Biochemist: The target is large ribosomal subunit protein eL8 from Methanothermobacter thermautotrophicus.

Target sequence: MAKAIYVKFDVPKELADKAAEALEIARETGKVSKGTNEVTKAVERGVAQLVLIAEDVEPAEIVAHLPLLAEEKEIPYIYIPTKDELGAAAGLNVGTASSAIVEAGDAEDLIKEIIEKVEELKK

Starting minibinder sequence: DELEELLRRVEEVLARLEAGEPVSEKEAVEAYVKIYVAFLRRIRDPRLRDRVWRELDQVIEKEAGRPYRERHMAIFRFLIEEVEAFLAR

Structure prediction before any mutation:
């Protein structure tokens, strides 16, 4: 399957679903950033715990910097198949290109599991 | 310095784009990402960083419906101007 230029590794659907669930839980019990400007700020400030990036963003320049920026800040990131799925998980009525978990809330253990699996995928 | 090297790279890619020479979308996106991230890392003034974020987002939004070559010419012209001004200081 062809992937967008900024997609650096393949995410199994089951793991992407867990990441969307973690975002939903953090939205309700913690703190999340919605939209790429807020996500970029959260990553640059070092407060993001997990970055979620949609795989179907056009133009790619909207999110293309996030993988490298996150890697330089040692912040994990993962892909969600579509903007619509990511937007729904973030509690939005529309799709979003990216989101971040800033405070895990009740999702702390789930986020740790996701991070471990992402690290395995990037090896 | 890394930002200066990336600036020269982006100037070279922009010159090729303006001349109608081959530049793949992958090459253009990679050049953009490298200089943008390096620039964000060097900016210490949060007001300058917020302005660069906002204005670059406006350039991307304005150009979103255009072919990648035209989008990257606009993005690179913006970044070159901002990075040059930053380094000249």
């Amino acid at each position: 399957m062809a992937k967008a230029i900024y997609v650096k590794f393949d995410v199994p659907k089951e793991l992407a679903d867990k990441a969307a669930e973690a975002l939903e839980i953090a939205r309700e019990t913690g703190k999340v950033s919605k939209g790429t400007n807020e996500v970029t700020k959260a990553v640059e400030r070092g407060v993001a715990q997990l970055v979620l990036i949609a795989e179907d963003v056009e133009p790619a320049e909207i999110v293309a910097h996030l993988p490298l920026l996150a890697e330089e800040k040692e912040i994990p990131y993962i892909y969600i198949p579509t903007k619509d799925e990511l937007g729904a998980a973030a509690g939005l009525n529309v799709g979003t290109a990216s989101s971040a978990i800033v405070e895990a809330g009740d999702a702390e253990d789930l986020i740790k599991e996701i991070i471990e699996k992402v690290e395995e995928l990037k090896k | 310095d890394e930002l200066e090297e990336l600036l020269r790279r982006v100037e070279e890619v922009l010159a090729r784009l303006e001349a109608g020479e081959p530049v793949s979308e992958k090459e253009a996106v990679e050049a953009y990402v490298k200089i943008y991230v390096a620039f964000l890392r060097r900016i210490r003034d949060p007001r300058l960083r917020d302005r660069v974020w906002r204005e670059l987002d406006q350039v991307i939004e304005k150009e979103a419906g255009r072919p990648y070559r035209e989008r990257h010419m606009a993005i690179f012209r913006f970044l070159i101007e901002e990075v040059e001004a930053f380094l000249a200081r």

Structural biologist: All the structures and binding effects we discuss are predicted by computation, not measured at the bench.

Biochemist: What does V37G/A64M do to the starting binder?

Structural biologist: Predicted affinity is far lower. In the parent, V37 on helix 2 nestles against target H65, L68 and L69, and loop residue A64 touches target P59. The candidate has no reliable binding pose. Glycine removes a nonpolar side chain and tends to destabilize helices, though either substitution could be responsible.

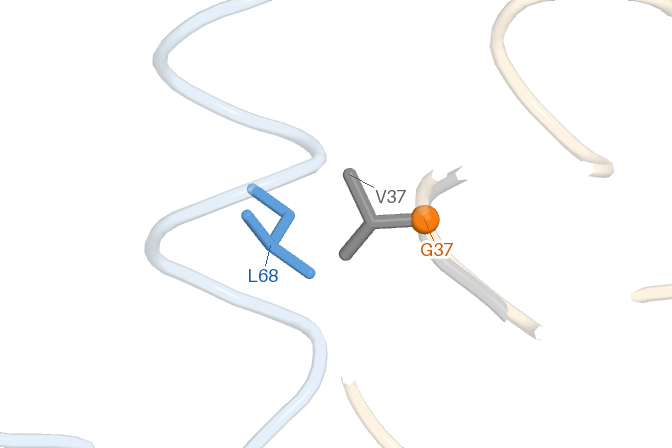
V37G near target L68, with the old binder overlaid on the new pose, the old side chain gray, the new residue orange and the target blue. Dashes in these pictures mark polar contacts in a single prediction; the discussion ignores those that don't recur across predictions.

Biochemist: How about Y32K/W53L?

Structural biologist: This also has much lower predicted affinity. Binder Y32 hydrogen-bonds to the backbone of target E61, whereas lysine forms a salt bridge with its side chain. On helix 3, W53 covers target T40, K41 and E44, but leucine reaches only T40. Binder V33 also loses target H65 and L68.

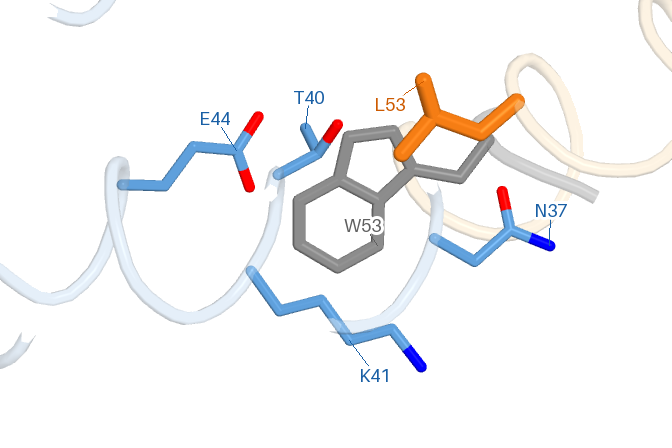
W53L beside target N37, T40, K41 and E44.

Biochemist: And V37Y/H72K?

Structural biologist: Predicted affinity falls steeply, and no dependable pose emerges. Tyrosine may be too bulky for the site binder V37 occupies, while lysine replaces a helix 4 histidine that hydrogen-bonds to target E61.

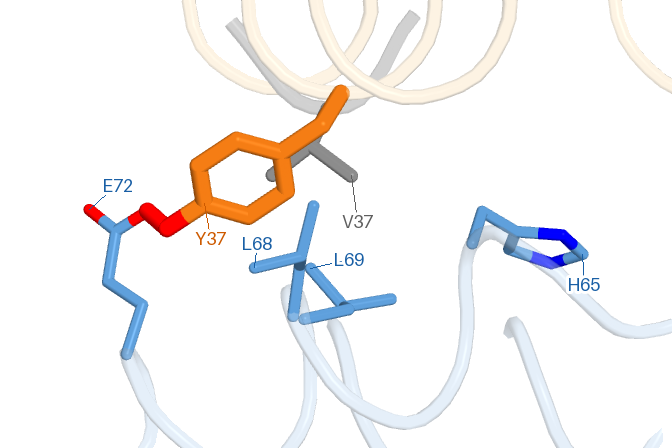
V37Y with target H65, L68, L69 and E72.

Biochemist: What happens with E25W/Y32I?

Structural biologist: The candidate is far below the parent in predicted affinity. Binder E25 originally rests on target I5, and isoleucine lacks the hydroxyl that Y32 can offer the target backbone. The new placement is too uncertain to interpret.

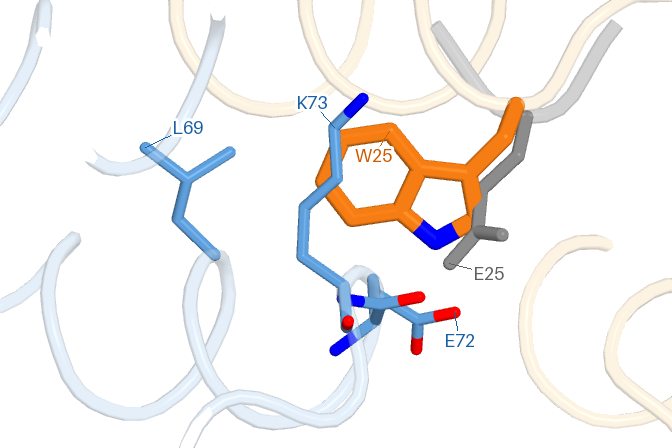
E25W near target L69, E72 and K73, with the old binder overlaid on the new pose.

Biochemist: How does V33S/I60N compare?

Structural biologist: Its predicted affinity is much lower. Binder V33 sits against target A64, H65 and L68, and binder I60 against target E61. Making both polar plausibly costs nonpolar contact, although there is no trustworthy pose to confirm that.

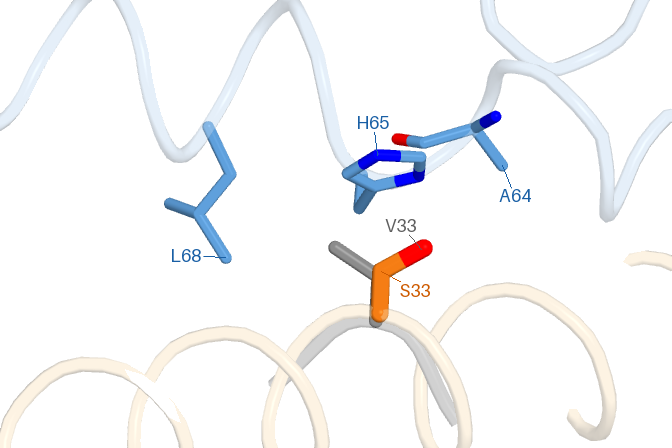
V33S beside target A64, H65 and L68.

Biochemist: What about R49N/I60Y, both on helix 3?

Structural biologist: Predicted affinity is lower. Binder R49 leans on target E44, and asparagine hydrogen-bonds there instead. Tyrosine extends position 60's reach from target E61 to P59 and I62, adding a hydrogen bond to the E61 backbone. However, binder V37 loses target L69 and binder W53 loses target T40, which may outweigh those gains.

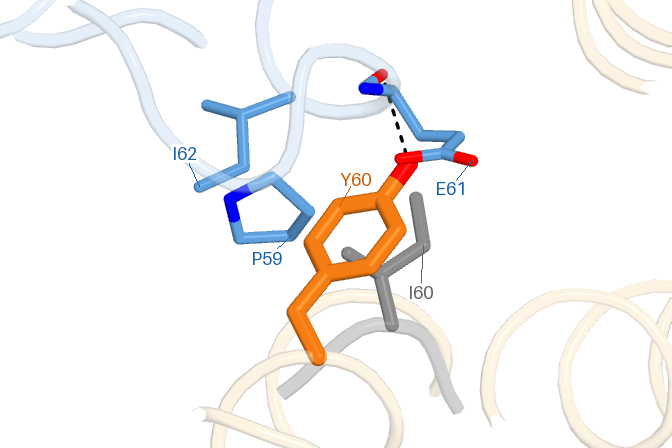
I60Y with target P59, E61 and I62.

Biochemist: What does E25Y/I75Q give?

Structural biologist: About the same predicted affinity, so the starting design remains the parent. Position 25 gives up target I5 and a like-charge approach to target E61, hydrogen-bonding instead to E61 and the neighboring A60 backbone. Glutamine keeps position 75's contact with target E61 and adds a hydrogen bond. Binder Y32 and H72 lose theirs to that residue, so the changes may cancel.

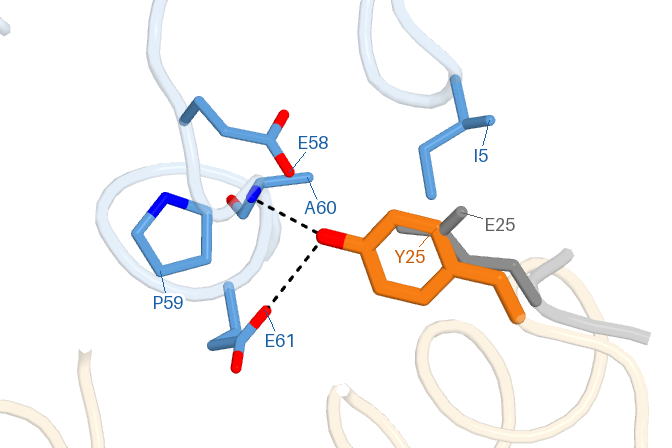
E25Y among target I5, E58, P59, A60 and E61.

Biochemist: And R41E/A64M?

Structural biologist: Predicted affinity is essentially unchanged. Binder R41's salt bridge with target E72 becomes a contact between like charges, perhaps offset by a new bridge from binder D50 to target R45. Methionine touches target P59 as alanine does. Its tolerance here points to V37G as the likelier problem in the first candidate.

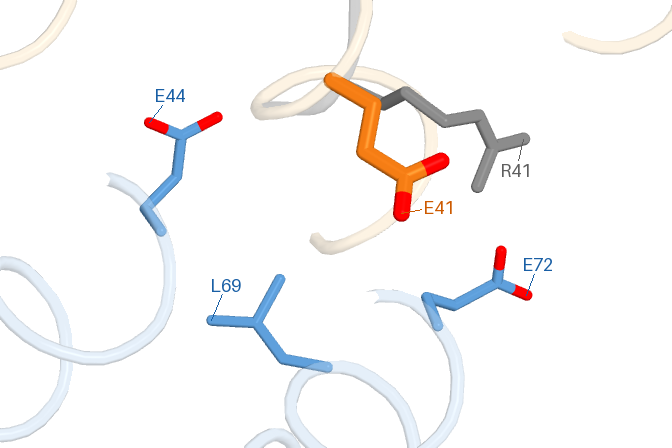
R41E beside target E44, L69 and E72.

Biochemist: Where does I60R/H72Y land?

Structural biologist: Predicted affinity is probably lower. Both positions still touch target E61, and tyrosine preserves the histidine's hydrogen bond to it. Binder A64 leaves target P59, but the contacts offer no clear explanation.

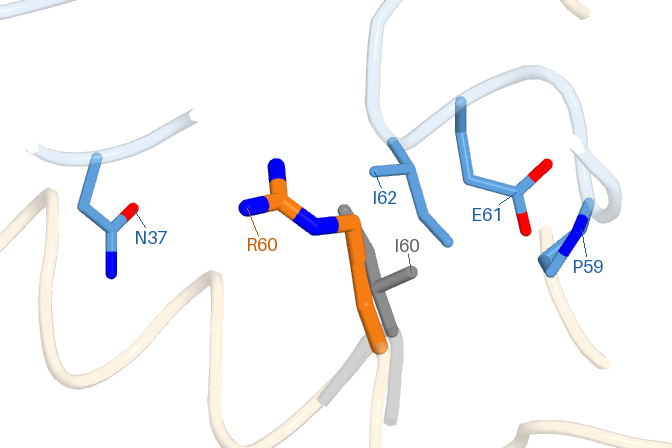
I60R with target N37, P59, E61 and I62.

Biochemist: What about L40V/I75N?

Structural biologist: Predicted affinity is higher, and this candidate becomes the parent. Binder L40 only grazes target T40 and E44, and valine grazes just E44. Asparagine largely withdraws position 75 from target E61. Binder E25 no longer lies close to that glutamate, possibly easing repulsion, but binder Y32 loses its hydrogen bond to the target backbone. The contacts don't readily account for the gain.

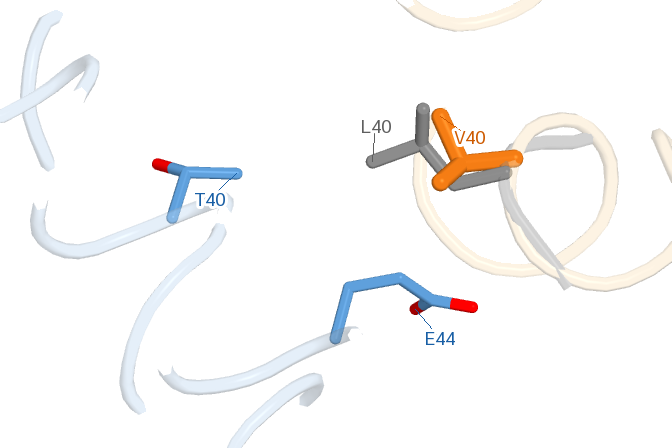
L40V near target T40 and E44.

Biochemist: On that parent, what does V40L/R41M do?

Structural biologist: It raises predicted affinity again, and both substitutions carry forward alongside I75N. The restored leucine only brushes target E44 and L69. The parent's R41 forms a salt bridge with target E72 but sits near the positive K73. Methionine lies against both without a charge, which may suit this mixed surface better, though its effect isn't isolated.

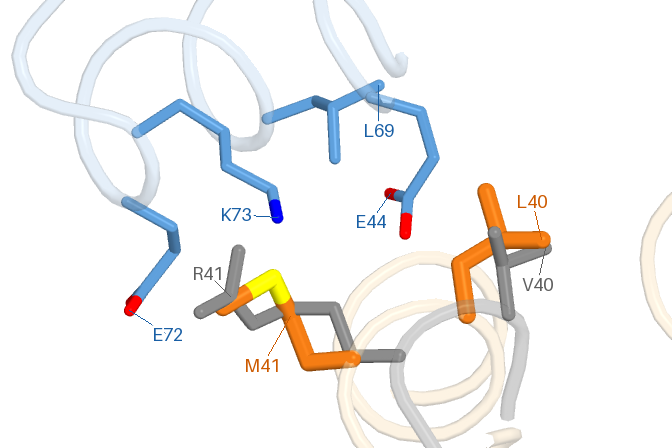
R41M and V40L with target E44, L69, E72 and K73.

Biochemist: How does V37A/R71H fare?

Structural biologist: Predicted affinity drops sharply. Of binder V37's target partners, H65, L68 and L69, alanine keeps only L68. On helix 4, histidine retains R71's contact with target P59 but trades its salt bridge with target E61 for a hydrogen bond. Both lost nonpolar contact and lost charge pairing could matter.

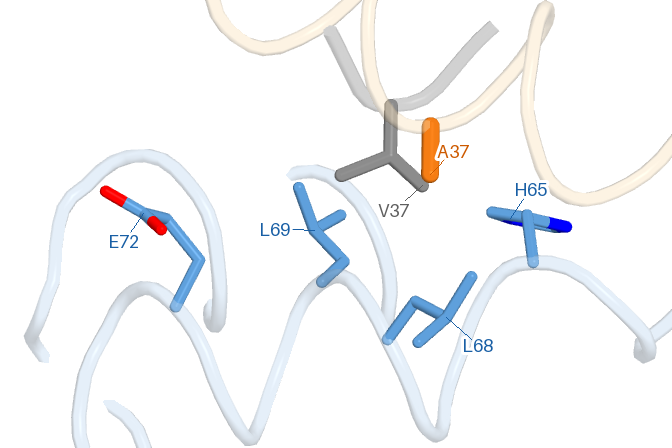
V37A beside target H65, L68, L69 and E72.

Biochemist: And V33F/A64L?

Structural biologist: The result is far lower predicted affinity, with no convincing pose. Both side chains grow, and phenylalanine may not fit where binder V33 meets target A64, H65 and L68. Since the binder tolerates methionine at 64 in an earlier candidate, I suspect V33F more.

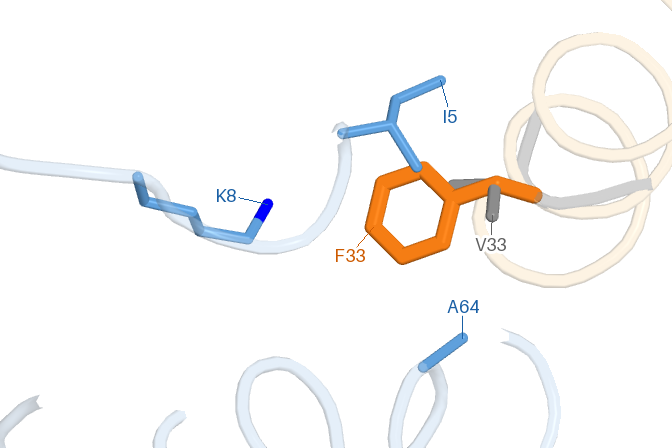
V33F near target I5, K8 and A64, with the old binder overlaid on the new pose.

Biochemist: What happens with Y36L/W53L?

Structural biologist: This candidate has higher predicted affinity and takes over as parent. Binder L36 keeps the tyrosine's contact with target H65, while L53 keeps target T40 and gives up K41 and E44. Binder D50 now rests against target K41, binder M41 reaches target L69, and binder Y32 regains its hydrogen bond to the target E61 backbone, although binder H72 loses its bond to that residue. Smaller side chains may let the helices settle better. W53L also appears with Y32K, so the lysine looks the likelier cause of that earlier drop, though the parents differ.

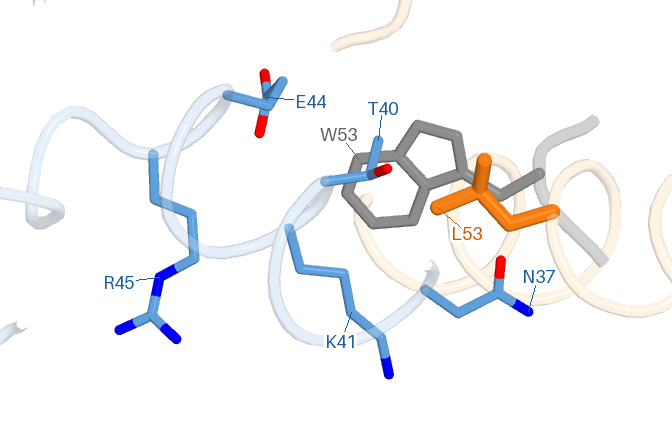
W53L with target N37, T40, K41, E44 and R45.

Biochemist: What about R54E/E61D, on the binder's helix 3?

Structural biologist: Predicted affinity stays about level, so the parent is kept. Position 54 only skims target N37 with either side chain, and binder position 61 has no consistent target contact before or after. Their peripheral location may explain the tolerance.

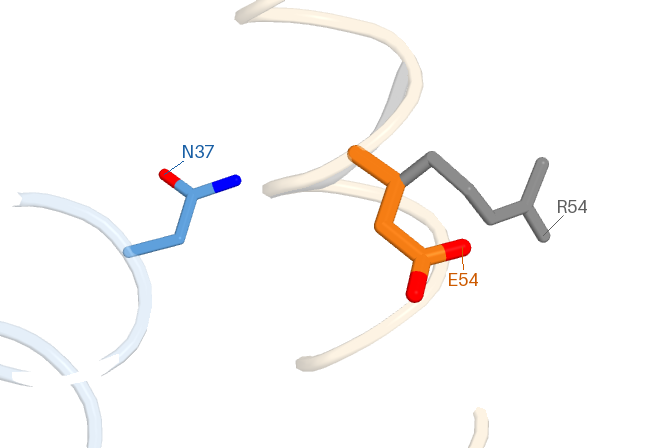
R54E near target N37.

Biochemist: How does V29S/R49H compare?

Structural biologist: There is no appreciable change in predicted affinity. Serine loosens binder V29's contact with target I5, and histidine replaces R49's salt bridge to target E44 with a hydrogen bond. Binder I60 and A64 both pick up target P59, which may compensate.

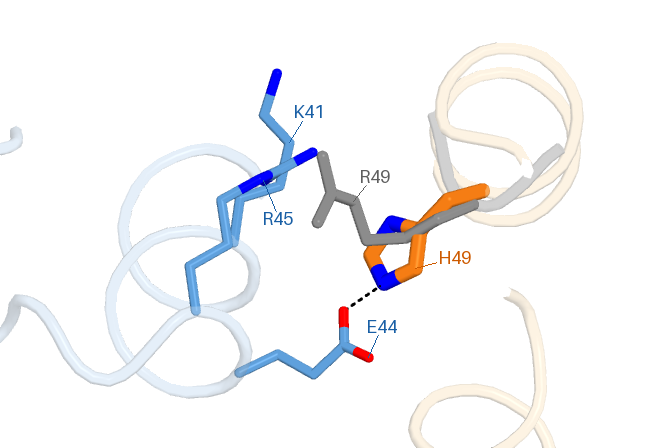
R49H beside target K41, E44 and R45.

Biochemist: And R49W/H72R?

Structural biologist: Predicted affinity is slightly lower. Tryptophan gives up the salt bridge to target E44 and spreads across T40, K41 and E44. Arginine turns position 72's contact with target E61 into a salt bridge. Meanwhile binder M41, D50 and R71 lose close contact with target K73, K41 and P59, respectively, perhaps tipping the balance.

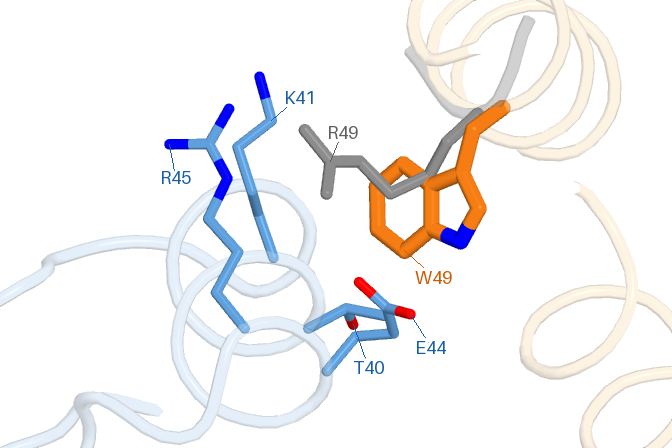
R49W with target T40, K41, E44 and R45.

Biochemist: What does V29S/H72Y give?

Structural biologist: Predicted affinity roughly matches the parent's. Serine again makes only glancing contact with target I5 and A64, and tyrosine touches target E61 less than histidine does. Neither original contact seems essential in this parent.

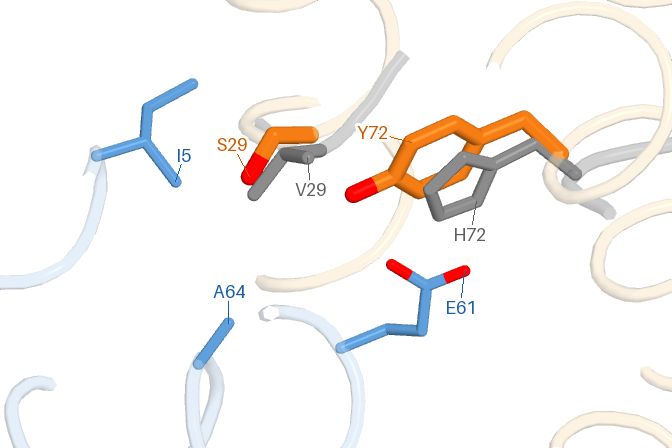
V29S and H72Y with target I5, E61 and A64.

Biochemist: How about E25I/M41W?

Structural biologist: Predicted affinity is far lower, and the parent stays. Its E25 touches target I5, and its M41 lies across target L69, E72 and K73. A rigid tryptophan may not fit where flexible methionine does, but the candidate cannot be placed reliably, and E25I could contribute.

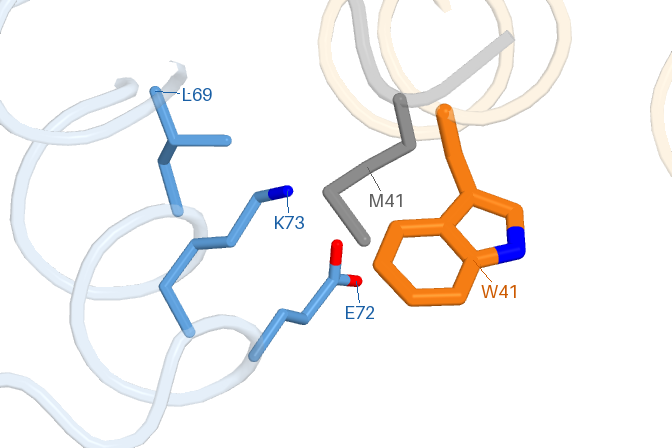
M41W near target L69, E72 and K73.

Biochemist: Which candidate ranks best overall?

Structural biologist: The one carrying Y36L/R41M/W53L/I75N relative to the start. Its predicted affinity is far higher than the starting design's, and its interface is modelled with confidence.

Its sequence: DELEELLRRVEEVLARLEAGEPVSEKEAVEAYVKILVAFLMRIRDPRLRDRVLRELDQVIEKEAGRPYRERHMANFRFLIEEVEAFLAR

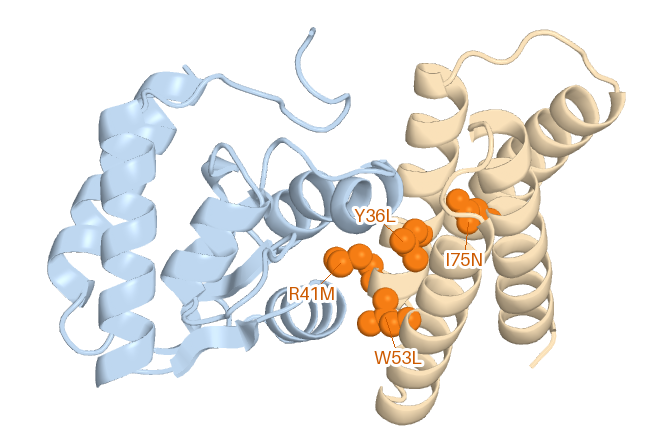
The whole final complex, with the target pale blue, the binder pale orange and side chains that differ from the start as orange spheres.

Biochemist: So what does this target want from a binder?

Structural biologist: The predictions favor a modestly sized nonpolar face on binder helix 2, laid along the target's helical surface from A64 to K73. That means valines at binder positions 33 and 37, leucine at 36 and flexible methionine at 41. Every candidate that changes either valine, to something smaller or larger, has far lower predicted affinity, as do both that replace binder Y32.

Around target P59 and E61, they favor binder Y32 for its hydrogen bond to the backbone, I60 for nonpolar contact and R71 for a salt bridge. Asparagine at 75 belongs to the best design despite making little contact. Along helix 3, binder L53 meets target T40, while binder R49 and D50 pair with target E44 and K41. Binder positions 29, 54 and 61 appear more forgiving.

They argue against bulky aromatics at binder positions 33, 37 and 41, and against adding hydrogen bonds or salt bridges at the expense of existing contacts. Because the substitutions come in pairs, each preference for a single residue remains an inference.